# Designing a minibinder for a bacterial peptidase M15A C-terminal domain-containing protein

Target sequence: MKRSELLAEVQKNFKITELVCPHVYQRDGEKAWRYFSNEFLETLVAIRNILGLPMTINNWVGGGQYSQRGLRCNICDLVASKTRSGLLYVSAHMLAQGFDFSTTIPSHNVREILKKNASKLPYPIRLEKDTSWVHVDLYRVDDKKKITEFNG

Starting binder: MDKFKKDMEDFLSSQIILTPEQRKVMEKAVDAGIKKYSKEDFDDEDELFVKVQFYVMRALLAYAASR

The two are predicted to dock like this:
């Protein structure tokens, strides 16, 4: 699938403001789509199709409380608070390789649905264990497993 | 390509808090990543952008681990 066709498919269900923090959107607007790999975008579409449910990532544009569930910049609290002087800090969210979401069903049920449908995933992912949200990323994945579970 | 390099450096500097030393590592890695991946056939420049981004991040993490 060409990248333009993939972006069109993603945009059927997702706006860039749901995938980036307010700082990235203020800086780049719609150009921020460029930060997401084809693999990430394909994974996002696949997960949406597997679940068949609306996914709540960021909602800050409408005044909601979620602003750091997608791509985070270095002034976002979850990045700035973890960066120690002189030490490099990088997470999947900072590389546009990770996102957090919730749905209308409990997050543990969502994780089970994804595990049961792992063969429908186009690329290996990681799932964070035991969170009230669902965290998915393609960062530091095991190429031999469609899904690797990890503790946050 | 000068604009591409500037965009990459600006993006990474806005995503990661870098010391002056780490920034020099990042800048060198951007040059190397562009050289490495510009030989590949991409449908669009944003595919190259992401490839270079990940190349640079691997270089930064390797540098940090070697200290």
């Amino acid at each position: 699938m060409k990248r333009s066709e993939l972006l069109a498919e993603v945009q059927k269900n997702f706006k860039i403001t749901e995938l980036v923090c307010p700082h990235v959107y203020q800086r780049d607007g719609e150009k921020a789509w460029r930060y997401f790999s084809n693999e990430f975008l394909e994974t996002l579409v696949a997960i949406r199709n597997i679940l068949g449910l609306p996914m709540t990532i960021n909602n800050w544009v409408g005044g909601g409380q979620y602003s750091q569930r997608g791509l985070r910049c270095n002034i976002c609290d979850l990045v700035a608070s973890k960066t120690r002087s002189g030490l490099l800090y990088v997470s999947a969210h900072m590389l546009a390789q990770g996102f957090d979401f919730s749905t209308t069903i409990p997050s543990h049920n969502v994780r089970e649905i994804l595990k049961k449908n792992a063969s429908k995933l186009p690329y290996p992912i990681r799932l964070e264990k035991d969170t009230s949200w669902v965290h998915v990323d393609l960062y530091r994945v095991d190429d031999k497993k469609k899904i690797t579970e990890f503790n946050g | 390509m000068d604009k591409f390099k500037k965009d990459m450096e600006d993006f990474l500097s806005s995503q990661i808090i870098l010391t002056p030393e780490q920034r020099k590592v990042m800048e060198k890695a951007v040059d190397a990543g562009i050289k490495k991946y510009s030989k590949e056939d991409f449908d669009d420049e944003d595919e190259l952008f992401v490839k270079v981004q990940f190349y640079v991040m691997r270089a930064l993490l390797a540098y940090a681990a070697s200290r």

All structures and binding changes here are computed predictions, not laboratory measurements.

## Asp7 to Gln, Leu18 to Ile, Leu60 to Phe

If the parent sequence, meaning the best binder so far, acquires these replacements, which way does predicted binding move?

Result: Downward. In binder helix 1, Gln7 trades a salt bridge with target Arg34 for a hydrogen bond and packing. Loop residue Ile18 loses a faint touch on target Leu88, where Phe60 in helix 3 now packs. Losing the charge pair may outweigh that gain.

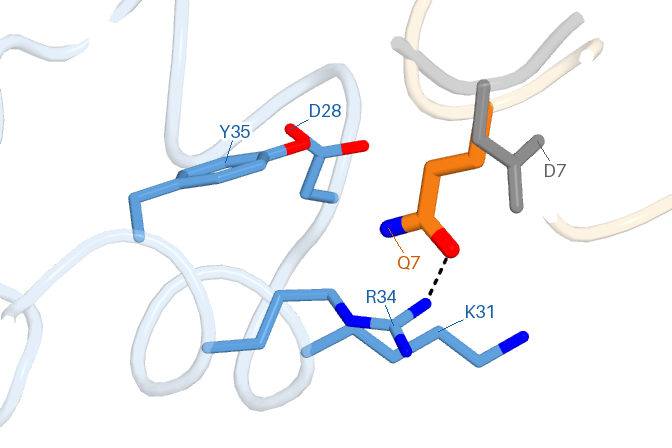
Asp7 to Gln near target Arg34, with the old side chain gray, the new orange and target residues blue. Throughout, dashed lines are the polar contacts of just the one model drawn; some don't hold up in repeat predictions, and the text doesn't count them.

## Ile16 to Pro, Met57 to Lys

Is this variant a weaker or stronger partner for the target?

Result: Weaker, the prediction suggests. Pro16, in the binder's loop, settles against target Met94. Lys57 in helix 3 hydrogen-bonds to the target backbone but leaves Val90, bringing charge to a greasy patch. Binder Gln15 also loses its hold on target Arg72 and Cys73.

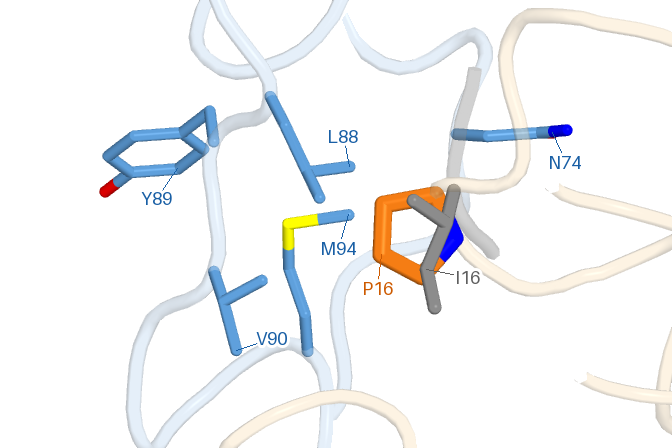
Ile16 to Pro beside target Asn74 and Met94.

## Phe49 to Trp, Leu61 to Val

Is this variant a stronger binder than the parent sequence?

Result: No, it is predicted to be equivalent. In helix 3, Trp49 keeps target Tyr35 but loses Arg34, while position 61 remains marginal. New contacts from binder Gln15 and Ile16 may offset losses at Asp46 and Glu47.

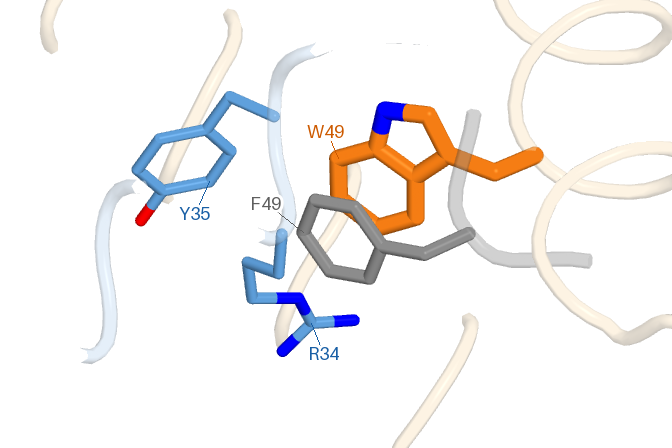
Phe49 to Trp beside target Arg34 and Tyr35.

## Ser14 to Gly, Leu61 to Gln

Do these replacements improve predicted binding?

Result: Yes, and the variant becomes the parent sequence. Gly14 in helix 1 keeps the backbone hydrogen bonds to target Asn74, and binder Gln15 takes over serine's bond to target Arg27. In helix 3, Gln61's amide hydrogen-bonds to target Tyr139, which leucine only grazed. Either replacement could be responsible.

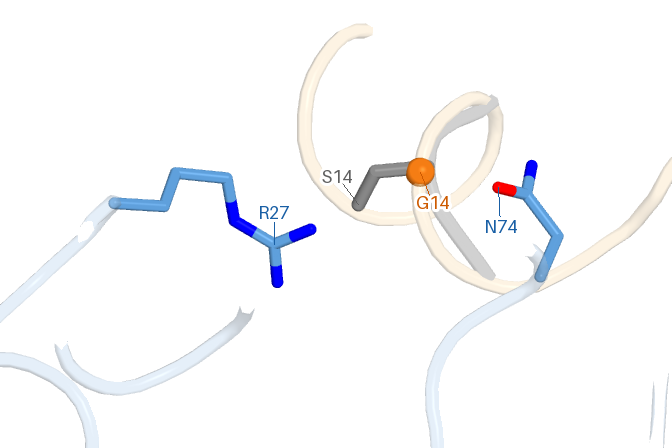
Ser14 to Gly beside target Arg27 and Asn74.

## Gly14 to Ser, Gln15 to Ile, Leu60 to Lys

Suppose these replacements are introduced. What happens to binding?

Result: It is predicted to weaken sharply, with no reliable placement of the binder. Ser14 was accommodated originally, and Leu60 only skimmed target Leu88. Suspicion falls on Ile15, which cannot make glutamine's side-chain hydrogen bonds to target Arg27, Arg72 and Met94.

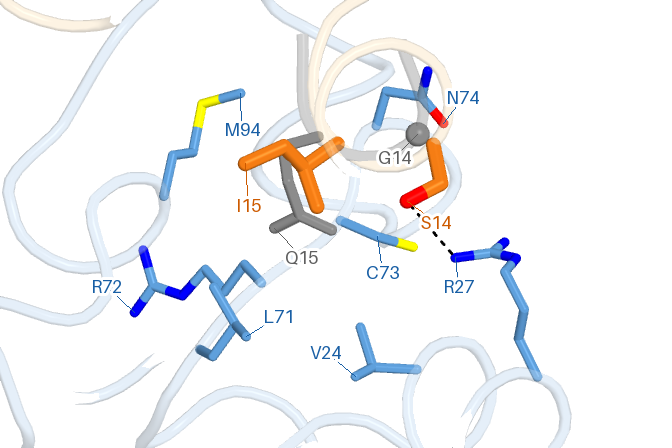
Gln15 to Ile and Gly14 to Ser near target Arg27, Arg72 and Asn74.

## Asp46 to Glu, Gln61 to Ala

How do these helix 3 replacements change binding?

Result: They erode predicted binding severely. The longer Glu46 keeps the salt bridge to target Arg34 but no longer packs against it or Arg3. Ala61 touches target Tyr139 without a hydrogen bond, and binder Asp7 loses its salt bridge. The blame cannot be divided.

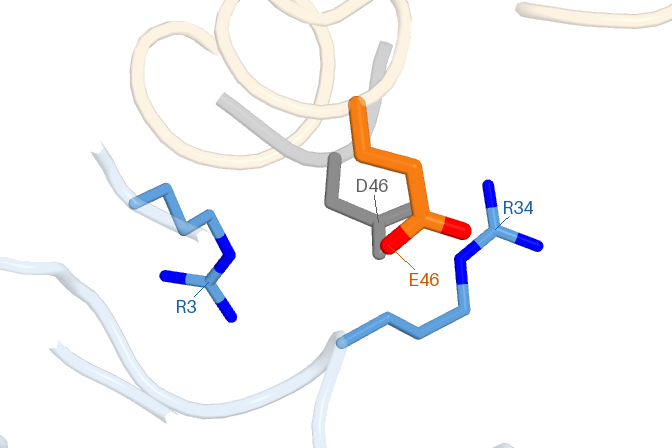
Asp46 to Glu beside target Arg3 and Arg34.

## Glu47 to Gln, Gln53 to Met, Met57 to Ala

If helix 3 acquires these replacements, which way does predicted binding move?

Result: Upward, making this the new parent sequence. Met53 exchanges a hydrogen bond to target Leu95's backbone for packing against that residue, a plausible hydrophobic match. The smaller Ala57 keeps Leu95 but releases Val90. Gln47 gives up its bond to target Asn38, while binder Asp46 gains a salt bridge to target Arg3.

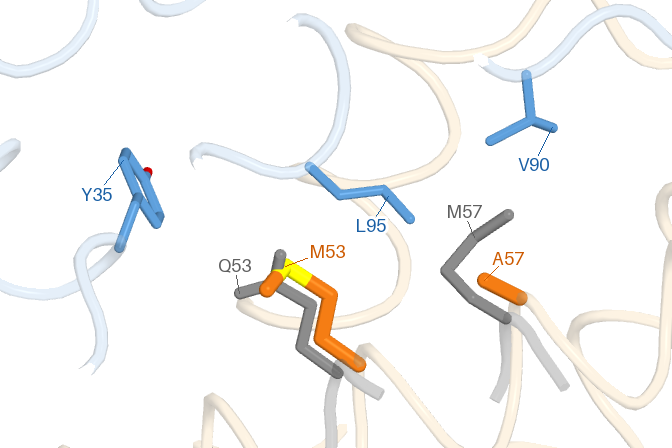
Gln53 to Met and Met57 to Ala near target Val90 and Leu95.

## Gly14 to Glu, Gln22 to Lys, Asp46 to Arg

Is this variant a weaker or stronger partner?

Result: Much weaker in prediction, with no dependable binding arrangement. Arg46 puts positive charge beside target Arg3 and Arg34, probably causing repulsion. Glu14 might also crowd target Asn74, whereas Gln22 in helix 2 had little contact to lose.

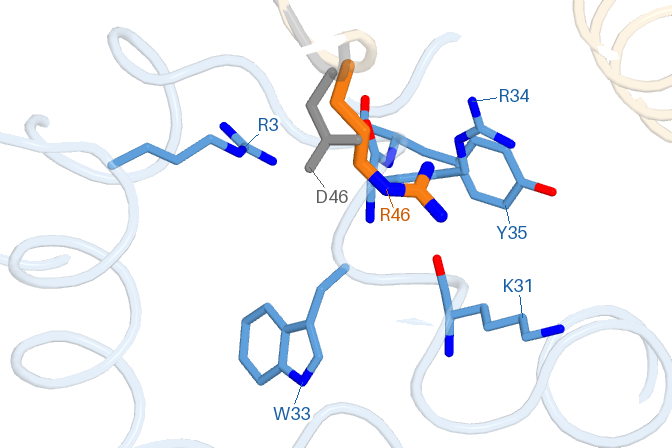
Asp46 to Arg, overlaid on the parent's pose near target Arg3 and Arg34.

## Ile17 to Val, Glu45 to Gln, Phe54 to Tyr

Does this variant bind more strongly than the parent sequence?

Result: No, predicted binding is about equal. These conservative replacements keep loop residue 17 against target Asn74 and Thr83, and helix 3's ring at 54 against target Gln97. Gln45 loses only a glancing contact with target Arg34.

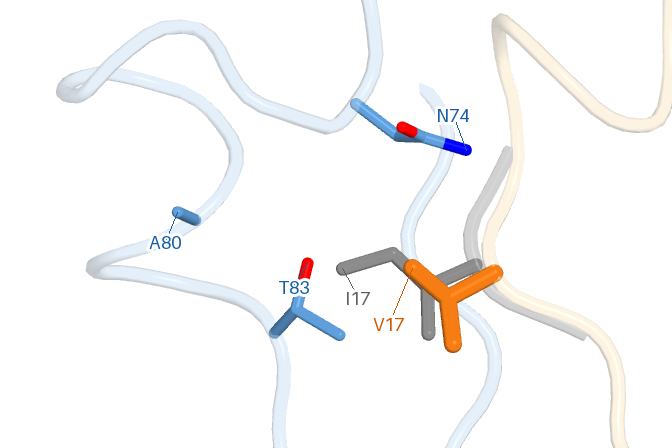
Ile17 to Val beside target Asn74 and Thr83.

## Phe11 to Tyr, Ser13 to Asn

Do these helix 1 replacements improve predicted binding?

Result: No, they are roughly neutral. Tyr11 still rests on target Tyr35, though it leaves Leu71. Position 13 bonds to target Asn74 through its backbone, so its side chain probably matters little.

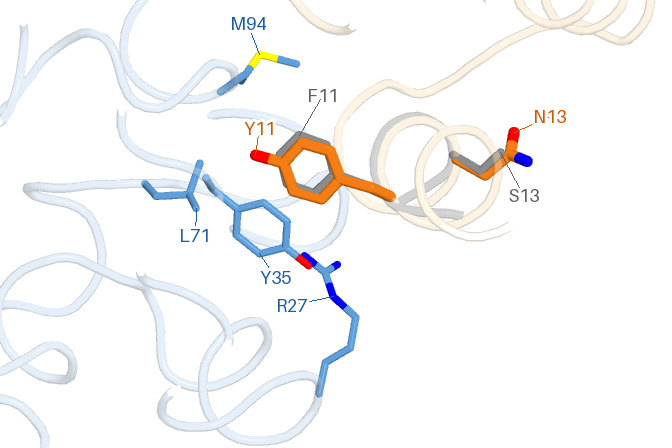
Phe11 to Tyr and Ser13 to Asn near target Tyr35 and Leu71.

## Arg58 to Glu, Arg67 to Gln

Suppose the binder takes these replacements. What happens?

Result: Predicted binding hardly changes. Neither arginine had a lasting target contact, nor does terminal Gln67. Glu58 in helix 3 gains a salt bridge to target Arg140, and the contacts do not explain why this brings no benefit.

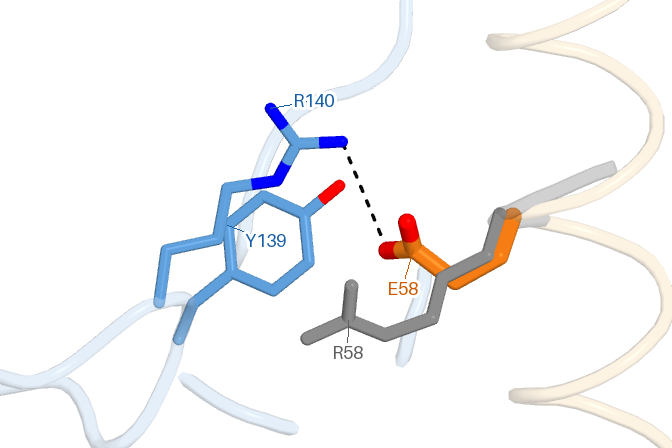
Arg58 to Glu beside target Tyr139 and Arg140.

## Asp44 to Tyr, Asp46 to Lys, Ala64 to Val

How do these replacements affect binding?

Result: They greatly erode predicted binding, leaving the binder's position uncertain. Like arginine, Lys46 probably repels target Arg3 and Arg34. Loop residue Tyr44 removes another nearby acid, and Val64 in helix 3 adds bulk at target Leu88, so both may contribute.

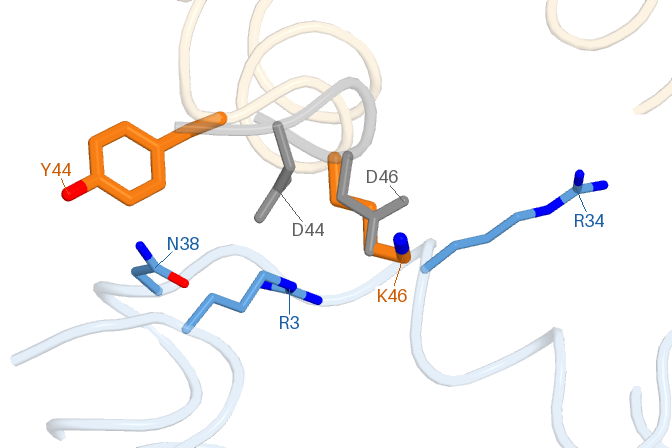
Asp46 to Lys and Asp44 to Tyr near target Arg3 and Arg34.

## Asp7 to Tyr, Gly14 to Met, Gln15 to Met

If helix 1 acquires these replacements, where does predicted binding go?

Result: Steeply downward. Met14 preserves the backbone bonds to target Asn74, but Tyr7 forfeits the salt bridge to target Arg34. Met15 packs against target Leu71 and Cys73 without glutamine's hydrogen bonds. Packing seems a poor substitute for these polar contacts.

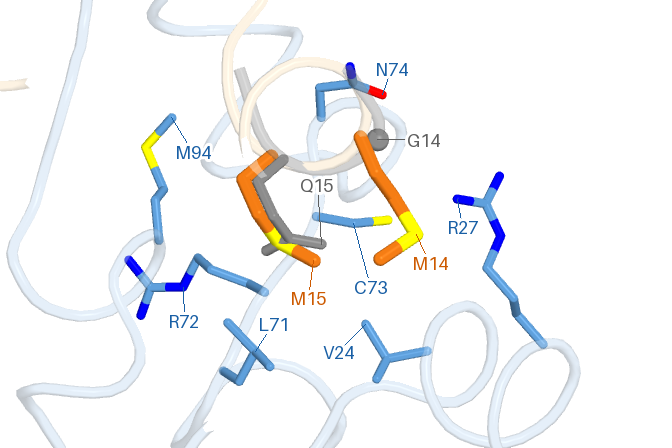
Gln15 to Met and Gly14 to Met near target Arg27, Leu71 and Cys73.

## Gln15 to Tyr, Gln22 to Tyr

Is this variant a weaker or stronger partner?

Result: Far weaker, as modelled. Tyr15 makes broad contact and hydrogen-bonds to target Asp28, but loses glutamine's bonds, while Tyr22 packs against target Leu88. Binder Gly14 and Ile16 lose backbone bonds to target Asn74, suggesting that the added bulk displaces this segment.

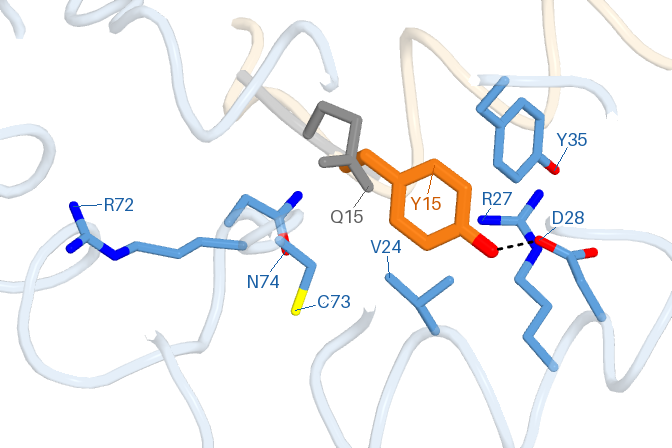
Gln15 to Tyr among target Val24, Arg27, Asp28 and Tyr35.

## Arg58 to Glu, Ala64 to Asp

Does this helix 3 variant outperform the parent sequence?

Result: No, predicted binding is equivalent. Glu58 again pairs with target Arg140 without evident benefit. Asp64 packs against target Leu88 as alanine did, its charge perhaps tolerated near the helix end.

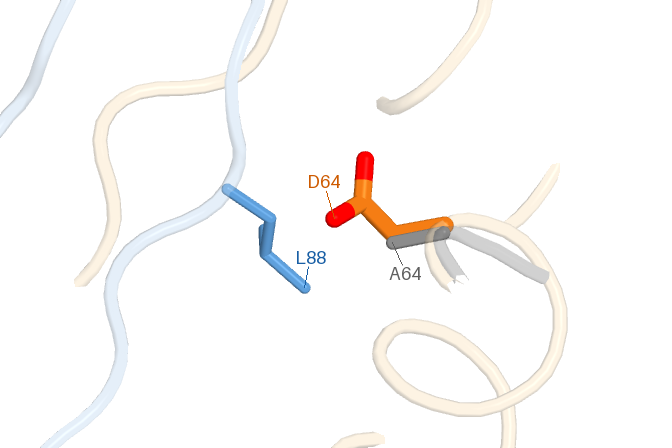
Ala64 to Asp beside target Leu88.

## Gln15 to Ile, Asp46 to Glu

Do these replacements improve predicted binding?

Result: No, they worsen it. Glu46 retains aspartate's contacts with target Arg3 and Arg34 this time. Ile15 keeps only the packing against target Cys73, making its missing hydrogen bonds the likelier cause.

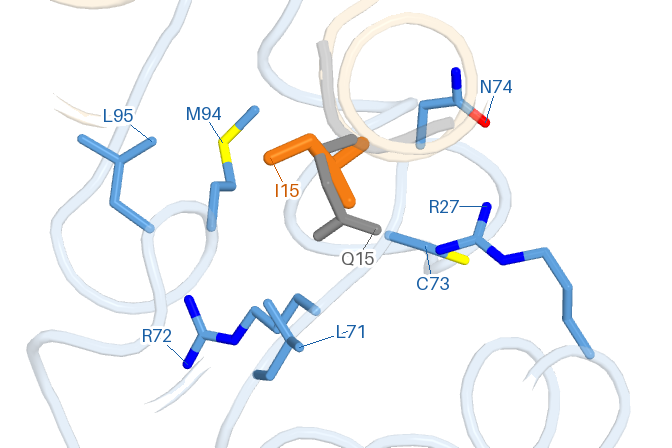
Gln15 to Ile near target Arg27, Arg72, Cys73 and Met94.

## Thr19 to Ile, Asp44 to Glu, Leu60 to Glu

Suppose these replacements are made. What happens to binding?

Result: It is predicted to fall sharply, and no trustworthy complex emerges. Loop residue Thr19 rested on target Gly86, while Asp44 and Leu60 only brushed the target. These modest contacts do not explain the loss, though a charge at 60 might disturb the binder's own packing.

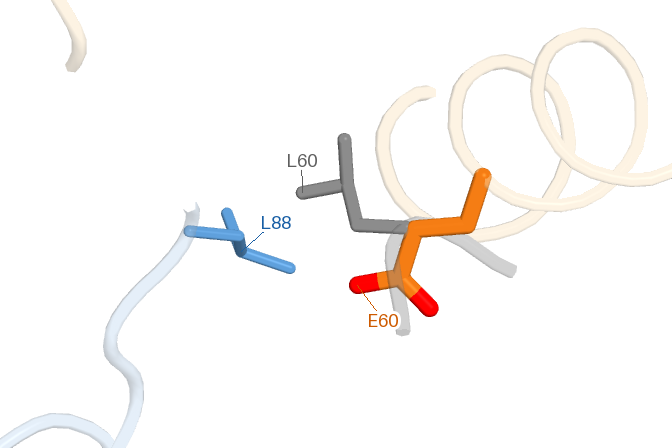
Leu60 to Glu, overlaid on the parent's pose beside target Leu88.

## What the target wants from a binder

The best design carries Ser14 to Gly, Glu47 to Gln, Gln53 to Met, Met57 to Ala and Leu61 to Gln. Its predicted binding is far better than the starting binder's, and its interface is modelled with confidence.

Final binder: MDKFKKDMEDFLSGQIILTPEQRKVMEKAVDAGIKKYSKEDFDDEDQLFVKVMFYVARALQAYAASR

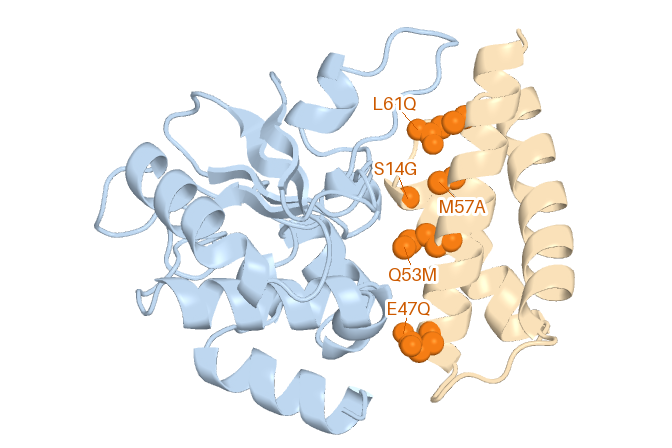
The final complex, with target pale blue, binder pale orange and side chains changed from the start as orange spheres.

The predictions favor a polar anchor: binder Gln15 hydrogen-bonding to target Arg27 and the backbone of Arg72 and Met94, flanked by Ser13, Gly14 and Ile16, whose backbones hold target Asn74. They also favor aspartates at binder positions 7 and 46, facing target Arg34 and Arg3.

Around these, the favored binder has aromatic rings at 11 and 49 against target Tyr35 and at 54 against Gln97. Nonpolar Met53 and Ala57 cover target Leu95, and Gln61 offers a hydrogen bond to target Tyr139.

The predictions argue against hydrophobic or bulky residues at 15, positive charge at 46 and loss of the acid at 7, and more tentatively against charge at 57 or 60. Because every variant combines replacements, each preference remains an inference.